The target is the bacterial toxin RelG: MPPAYRVVSTSHFARDYRTLIKRNPQVIPLIEAMIEALRQDPYNRTKQHRIKKLKGLKVGEGQWRIALGDYRIRYDIVGREVVLYTCKLRREAYRR

The starting nanobody, numbered sequentially along its chain, is: QVQLQESGGGLVQPGGSLRLSCAASGSGFSTALVGWYRQAPGKQREPVAISENGYPPIYAEPVKGRFTISRDNAQNKVYLQMNSLKPEDTAVYYCWLYNQATRQTSWGQGTQVTVSS

Here is the predicted structure of the unmutated complex.
Amino acid sequence: MPPAYRVVSTSHFARDYRTLIKRNPQVIPLIEAMIEALRQDPYNRTKQHRIKKLKGLKVGEGQWRIALGDYRIRYDIVGREVVLYTCKLRREAYRR
Amino acid sequence: QVQLQESGGGLVQPGGSLRLSCAASGSGFSTALVGWYRQAPGKQREPVAISENGYPPIYAEPVKGRFTISRDNAQNKVYLQMNSLKPEDTAVYYCWLYNQATRQTSWGQGTQVTVSS
């Protein structure tokens, strides 16, 4: 079994997270579960996660997205680190 | 608001098995996220297994291959089959439900699982 990835947050993710939990702290367990999934399998090698690589983005912009329920996290993978960029509701995640 | 009640915890030897059950009351179970979290003494609560209809379950790495979540949408129940139990699995196990329509989380009261020789 490969070792787990180290998950790190950007300031953008921290701001998104604070906004979401201020609006609804009951989302915290859902966000925790997505982060745990990324710690295990950020490339979705098991094909058991709602993970996509997004077109037209560069490393540093959150090329990957995981979904659980109504929520989406954007991230990049750099070596053995998962770098979290955004955390938004599905509708808000697609506004650009 | 949904109410959740766990059962099935207990004391078991290493290598043993337990099956946890969680009964949910209220509406919205079939479209909810449901699952199990655990909290060991002196540690933060952590996700164990989560089910969303239409998608494969999500498992925490330490339990993958040993634990299986399942749900019965007709009876509003979620289960956790725990095989090959280890002392590090000792924790209070909580049933969890996230109602996607109301965006509300519900927690059970917890059931103790103790894995010891």

All structures and binding effects here are computed predictions, plausible but unmeasured.

Problem: What does Ile50Leu + Tyr98Asp, in the binder's CDR2 and CDR3 loops, do to the starting sequence?

Solution: Predicted affinity decreases sharply. In the parent sequence, Ile50 rests against target Leu68, while Tyr98 lies against target Leu30 and Tyr71 and hydrogen bonds to the latter. The candidate cannot be placed reliably on RelG. A short, charged aspartate probably suits that nonpolar patch poorly, though either mutation could contribute.

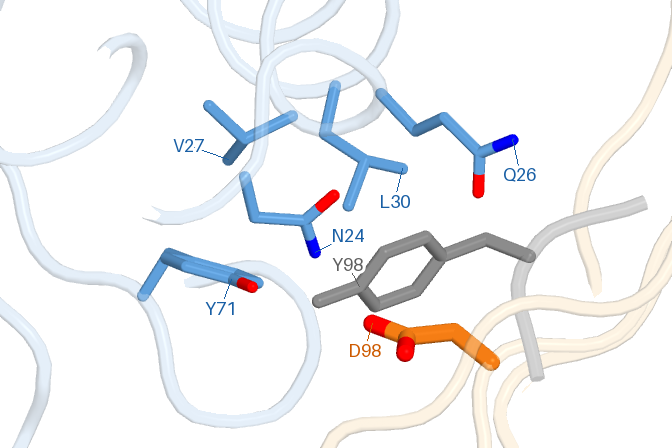
Tyr98Asp is shown with the old side chain in gray, the new one in orange, and target residues including Leu30 and Tyr71 in blue. These views use one predicted model apiece and draw its polar contacts as dashes; the text goes by what most predictions agree on, which may be fewer bonds.

Problem: How does Tyr55Asn + Thr105Ser, in CDR2 and CDR3, fare?

Solution: The pair is predicted to be harmless but no improvement, so the parent sequence stays. Asn55 touches target Arg50 as the tyrosine does. Ser105 gives up threonine's packing against target Gln26 but keeps both hydrogen bonds to it. Neither the ring at 55 nor the methyl at 105 seems essential.

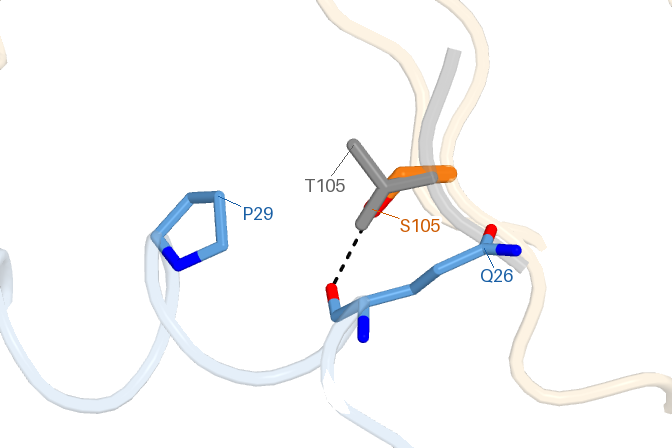
Thr105Ser is shown with target Gln26 and Pro29.

Problem: What follows from Glu52Ala + Tyr98Arg, in CDR2 and CDR3?

Solution: This candidate is expected to reduce affinity greatly. Binder Glu52 forms a salt bridge with target Arg50 and a hydrogen bond to the backbone of target Gly69, and alanine's side chain can make neither. Arginine meanwhile brings a charge to the largely nonpolar site of Tyr98. Either change might explain why no dependable complex emerges.

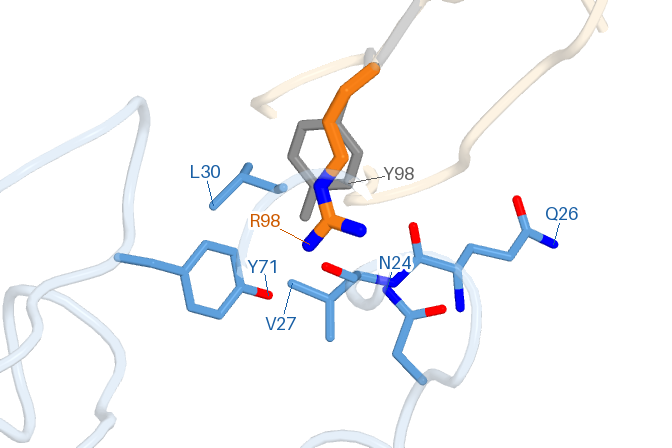
Tyr98Arg is overlaid on the parent's pose beside target Leu30 and Tyr71.

Problem: What happens with Tyr98Ser + Thr105Tyr, both in CDR3?

Solution: The combination is predicted to be very harmful, and the binding mode becomes uncertain. Serine is probably too small to cover target Leu30 and Tyr71, while a bulky ring at binder position 105 may disturb the hydrogen bonds to target Gln26. The two effects cannot be separated.

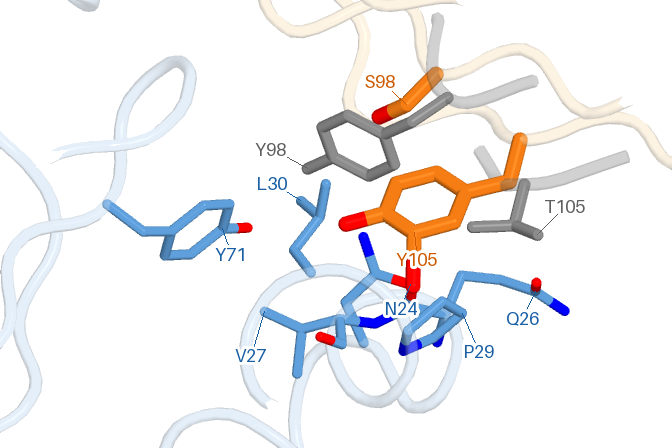
Tyr98Ser + Thr105Tyr appears with target Gln26, Pro29, Leu30 and Tyr71.

Problem: How does Leu33Ser + Glu52Leu, in CDR1 and CDR2, compare with the parent sequence?

Solution: There is a large decrease in predicted affinity, with no trustworthy placement of the binder. The parent's Leu33 nestles against target Leu30, Leu68 and Gly69. The candidate puts a small polar group at this greasy site and a greasy group opposite the charged target Arg50, so both mutations are plausible mismatches.

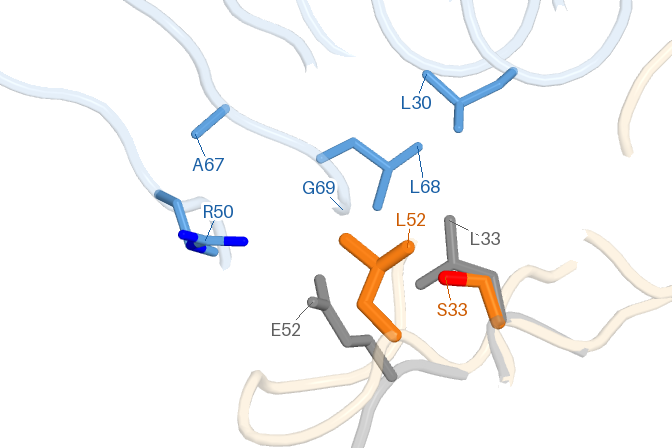
Leu33Ser + Glu52Leu is overlaid on the parent's pose near target Leu30, Arg50 and Leu68.

Problem: What is the effect of Leu33Met + Tyr55Trp?

Solution: Predicted affinity is essentially unchanged, and the mutations are not kept. Flexible, nonpolar Met33 still reaches target Leu30 and Leu68, though not Gly69, and Trp55 takes over the contact with target Arg50. Binder Glu52 and Gln100 lose their hydrogen bonds to the target backbone at Gly69 and Asp70, which suggests that these bonds are dispensable.

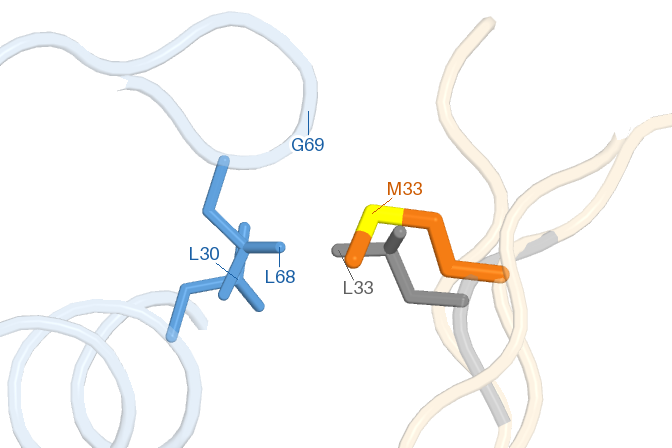
Leu33Met is shown with target Leu30, Leu68 and Gly69.

Problem: What does Leu33Tyr + Gln104Lys, in CDR1 and CDR3, do?

Solution: It is expected to reduce affinity severely, and its modelled complex is unreliable. Tyrosine may be too large and rigid for the space beside target Leu30 and Leu68. Binder Gln104 only grazes target Gln26, making position 33 the likelier cause, although the added lysine charge cannot be excluded.

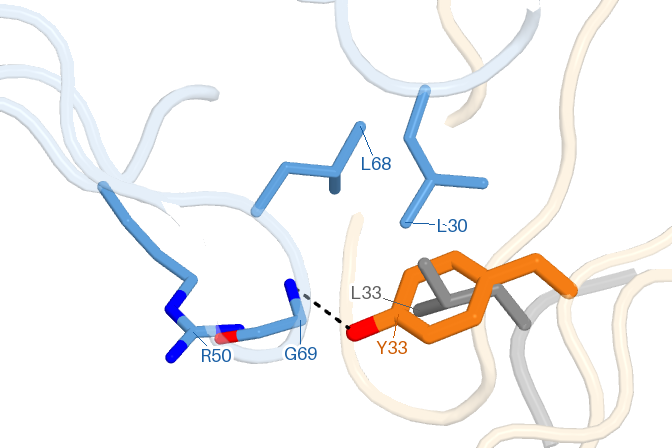
Leu33Tyr appears with target Leu30, Arg50, Leu68 and Gly69.

Problem: How does the binder respond to Leu33Phe + Gln100Asp, in CDR1 and CDR3?

Solution: Predicted affinity decreases steeply, leaving no clear binding mode. Phenylalanine preserves the nonpolar character of Leu33 but may crowd its site. Binder Gln100 touches target Gly69 and hydrogen bonds to the backbone of target Asp70, whose charge could repel an incoming aspartate. Both remain possible causes.

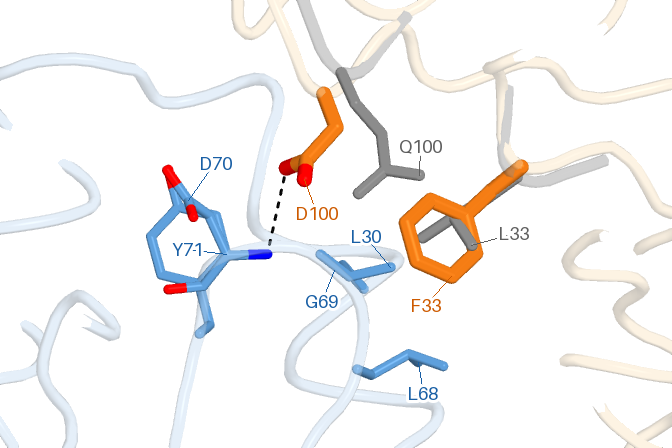
Leu33Phe + Gln100Asp is shown with target Leu30, Leu68, Gly69 and Asp70.

Problem: What comes of Ile50Ala + Arg103Tyr, in CDR2 and CDR3?

Solution: The pair is predicted to be harmful. Ala50 no longer reaches target Leu68 and only brushes target Ala33. Tyr103 keeps a backbone hydrogen bond to target Asn24 and removes a positive charge near target Arg23, but loses arginine's packing against target Leu89. Other contacts shift, with binder Tyr37 moving its hydrogen bond from target Pro29 to Glu32. The lost packing plausibly outweighs any relief from repulsion.

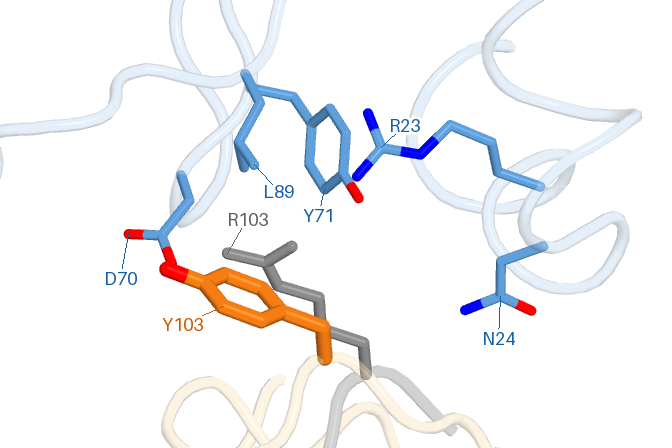
Arg103Tyr appears with target Arg23, Asn24, Asp70 and Leu89.

Problem: What does Tyr98Lys do on its own?

Solution: This mutation is expected to reduce affinity drastically. Lysine replaces the ring lying against target Leu30 and Tyr71 with a flexible, charged chain, and the binder has no convincing position on RelG. One change at 98 is thus enough, which hints that aspartate, arginine and serine there also contribute to the earlier losses.

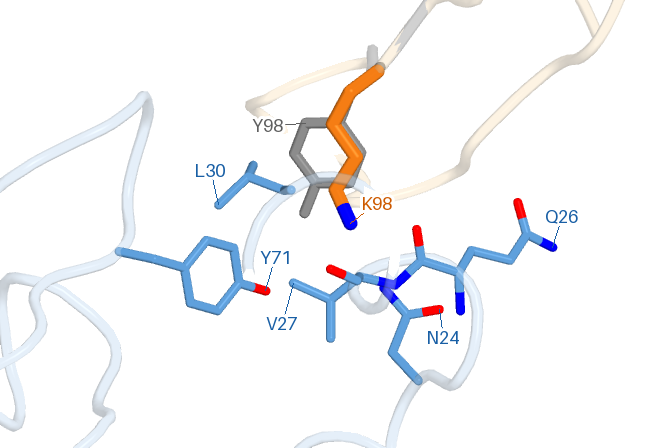
Tyr98Lys is overlaid on the parent's pose beside target Val27, Leu30 and Tyr71.

Problem: How does Arg103Thr fare alone?

Solution: It is predicted to be very harmful, and no reliable complex results. Although binder Arg103 sits near the like-charged target Arg23, its long side chain also lies against target Leu89. Short, branched threonine probably cannot supply that contact, and it may alter the shape of the loop.

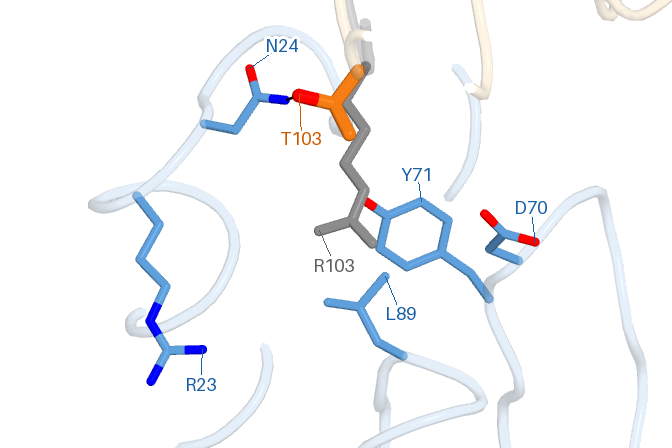
Arg103Thr is shown with target Arg23, Asn24, Asp70 and Leu89.

Problem: What is the result of Trp96Asn + Gln100Asn, both in CDR3?

Solution: Predicted affinity decreases. Binder Trp96 covers target Pro29 and Leu30, whereas Asn96 makes no lasting contact. Asn100, one carbon shorter than glutamine, only skims target Gly69 and Asp70, and binder Thr105 loses its hydrogen bond to the backbone of target Gln26. The cost may come from a polar group beside the nonpolar patch, from the lost hydrogen bonds, or from both.

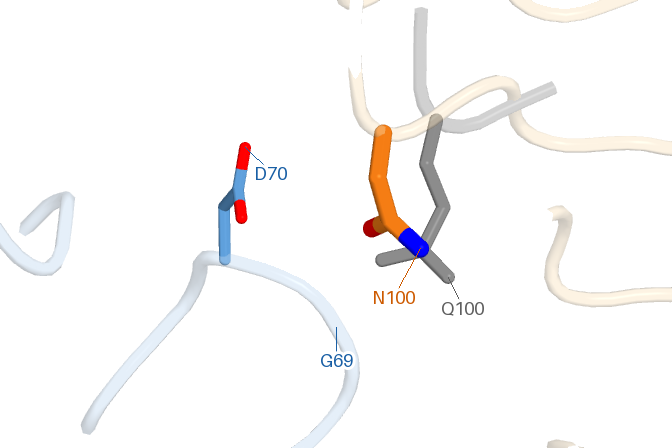
Gln100Asn appears with target Gly69 and Asp70.

Problem: What happens with Glu52Val alone?

Solution: Predicted affinity decreases greatly, and the binder's placement becomes doubtful. Valine's side chain can neither pair with target Arg50 nor hydrogen bond to target Gly69. Since the Leu33Met + Tyr55Trp candidate loses the Gly69 bond without apparent cost, the salt bridge is probably the more important loss.

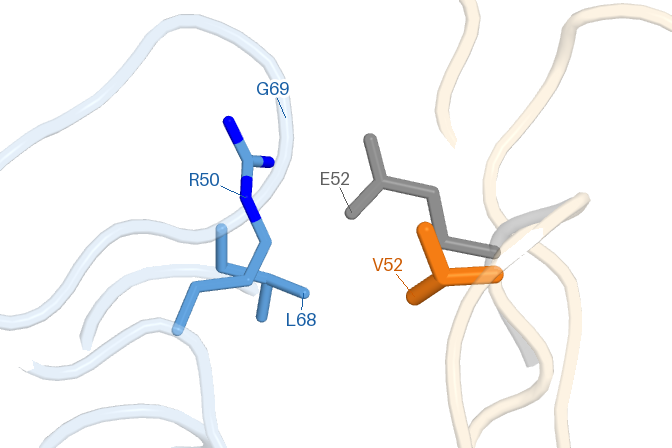
Glu52Val is overlaid on the parent's pose near target Arg50, Leu68 and Gly69.

Problem: What is the effect of Tyr98Phe?

Solution: It is expected to enhance affinity greatly, and this candidate becomes the parent sequence. Removing the hydroxyl sacrifices the hydrogen bond to target Tyr71, but the ring still lies against target Leu30 and Tyr71 and now meets Val27 too. The site appears to prefer a wholly nonpolar ring, perhaps because burying the hydroxyl costs more than its hydrogen bond repays.

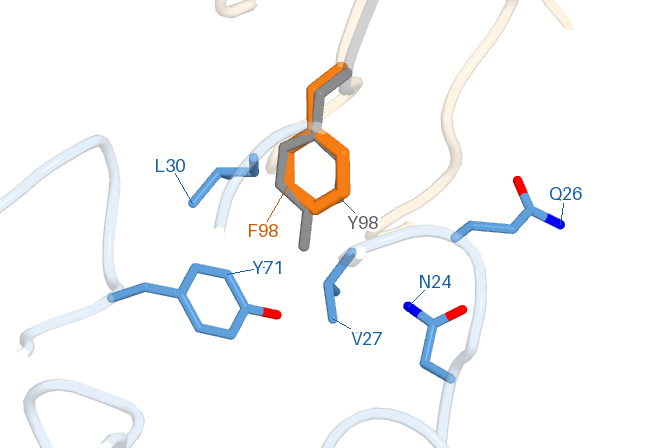
Tyr98Phe is shown with target Val27, Leu30 and Tyr71.

Problem: How does Leu33Ile + Thr105Asp compare with this parent sequence?

Solution: The pair is predicted to be helpful and is carried forward alongside Phe98. Ile33 holds target Leu30 and Leu68 but leaves Gly69. Asp105 stays against target Gln26, keeping the hydrogen bond made by its own backbone and losing the one to the target's. Nearby, binder Ile50 shifts from target Leu68 to Ala33, and binder Glu52 gains contact with Leu68. A subtly better fit may explain the gain, but neither mutation can take sole credit.

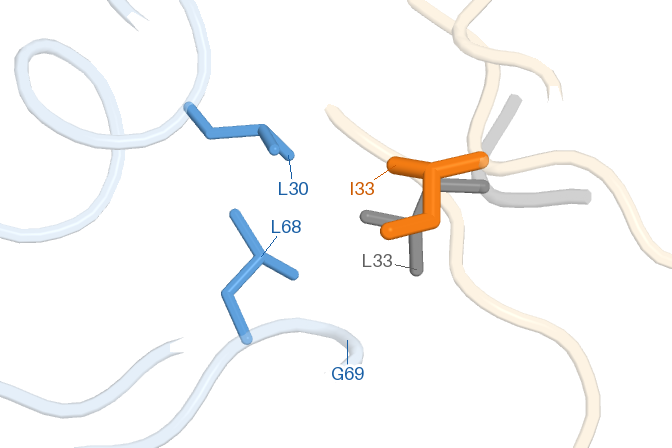
Leu33Ile appears with target Leu30, Leu68 and Gly69.

Problem: What does Gln100Glu do?

Solution: The mutation is predicted to be very harmful and is dropped. In the current parent, Gln100 makes only glancing contact with target Gly69 and Asp70. Glu100 gains a hydrogen bond to the Asp70 backbone, but brings its negative charge close to that acidic side chain. Glutamine and glutamate are nearly the same size, so repulsion is the likely explanation.

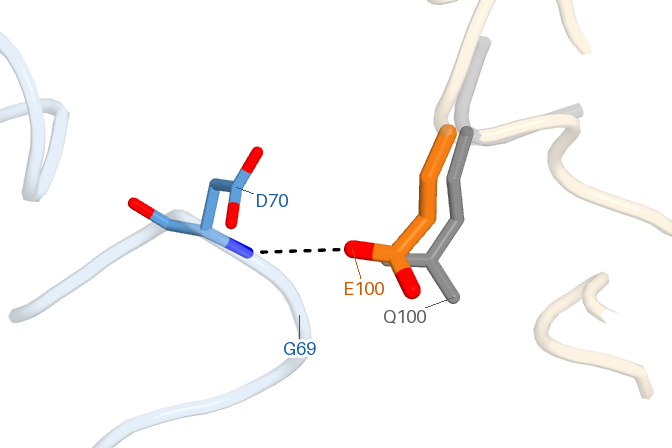
Gln100Glu is shown with target Gly69 and Asp70.

Problem: What follows from Pro56Tyr + Trp96Val, in CDR2 and CDR3?

Solution: Predicted affinity increases, and both mutations join the parent sequence. Tyr56 lies against target Gln48 as proline does, perhaps offering it a broader surface. Val96 gives up tryptophan's contacts with target Pro29 and Leu30, while binder Phe98 picks up Pro29 and leaves target Val27 and Tyr71. Unlike asparagine, valine keeps position 96 nonpolar, but the contacts do not clearly explain the gain.

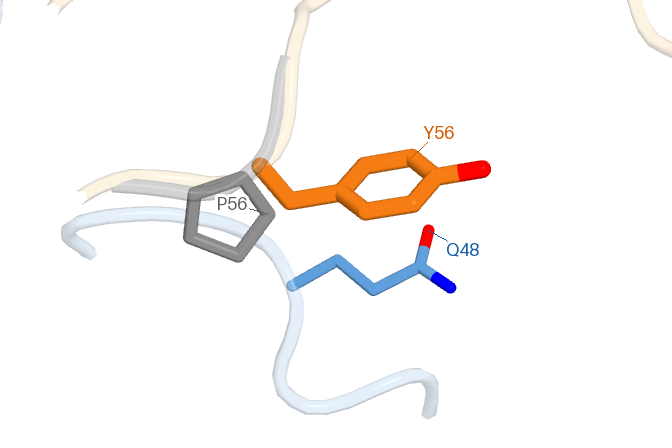
Pro56Tyr appears with target Gln48.

Problem: How does Ile33Gln + Arg103Tyr fare?

Solution: It is expected to reduce affinity strongly, so the parent sequence stays. In the parent, Ile33 touches target Leu30 and Leu68, and Arg103 now forms a salt bridge with target Asp70 while resting on Leu89. The candidate docks differently, with Gln33 hydrogen bonding to the target backbone at Ile77 and Gly79, and Tyr103 against target Pro2, Pro3, Tyr5 and Arg80. These contacts probably reflect the loss of the original anchors more than a useful second site.

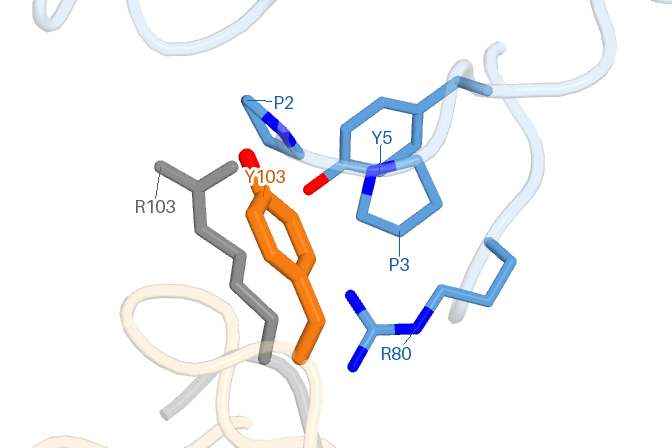
Arg103Tyr is shown with target Pro2, Pro3, Tyr5 and Arg80, with the parent overlaid on the candidate's pose.

The best design overall carries Leu33Ile + Pro56Tyr + Trp96Val + Tyr98Phe + Thr105Asp. Its interface is modelled with confidence, and its predicted affinity is far above that of the starting nanobody.

Its sequence is: QVQLQESGGGLVQPGGSLRLSCAASGSGFSTAIVGWYRQAPGKQREPVAISENGYYPIYAEPVKGRFTISRDNAQNKVYLQMNSLKPEDTAVYYCVLFNQATRQDSWGQGTQVTVSS

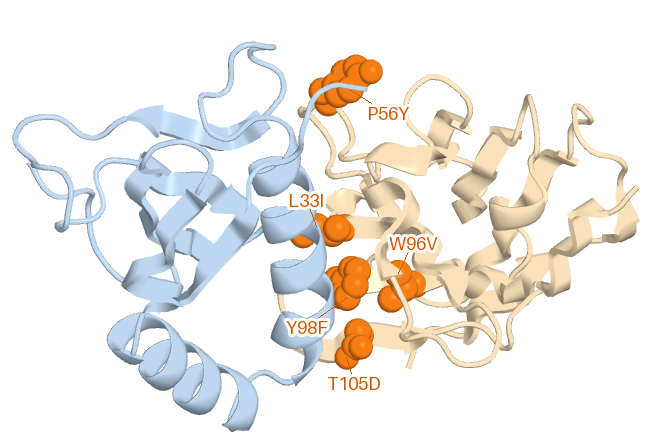
The whole final complex shows the target in pale blue, the binder in pale orange, and the side chains that differ from the start as orange spheres.

Against RelG, the predictions favor well-fitted nonpolar side chains over target Pro29, Leu30 and Leu68. Phenylalanine at binder position 98 gives the only gain traceable to one mutation. Position 33 suits isoleucine, leucine or methionine, while Ile50, Ile58 and the framework residues Tyr37 and Trp107 extend the packing. Around this patch, the predictions favor two charged binder residues, Glu52 facing target Arg50 and Arg103 reaching target Asp70 and Leu89, along with a neutral glutamine at 100.

Other binder positions appear more forgiving, though the evidence comes from paired mutations. Position 55 accepts asparagine or tryptophan, 56 accepts tyrosine, 96 accepts valine, and 105 accepts serine or aspartate beside target Gln26.

The predictions argue against charged or small polar side chains at 98, aromatic or polar ones at 33, a negative charge at 100, and replacing Glu52 or Arg103. Overall, they favor matching the target's shape and charge over adding hydrogen bonds.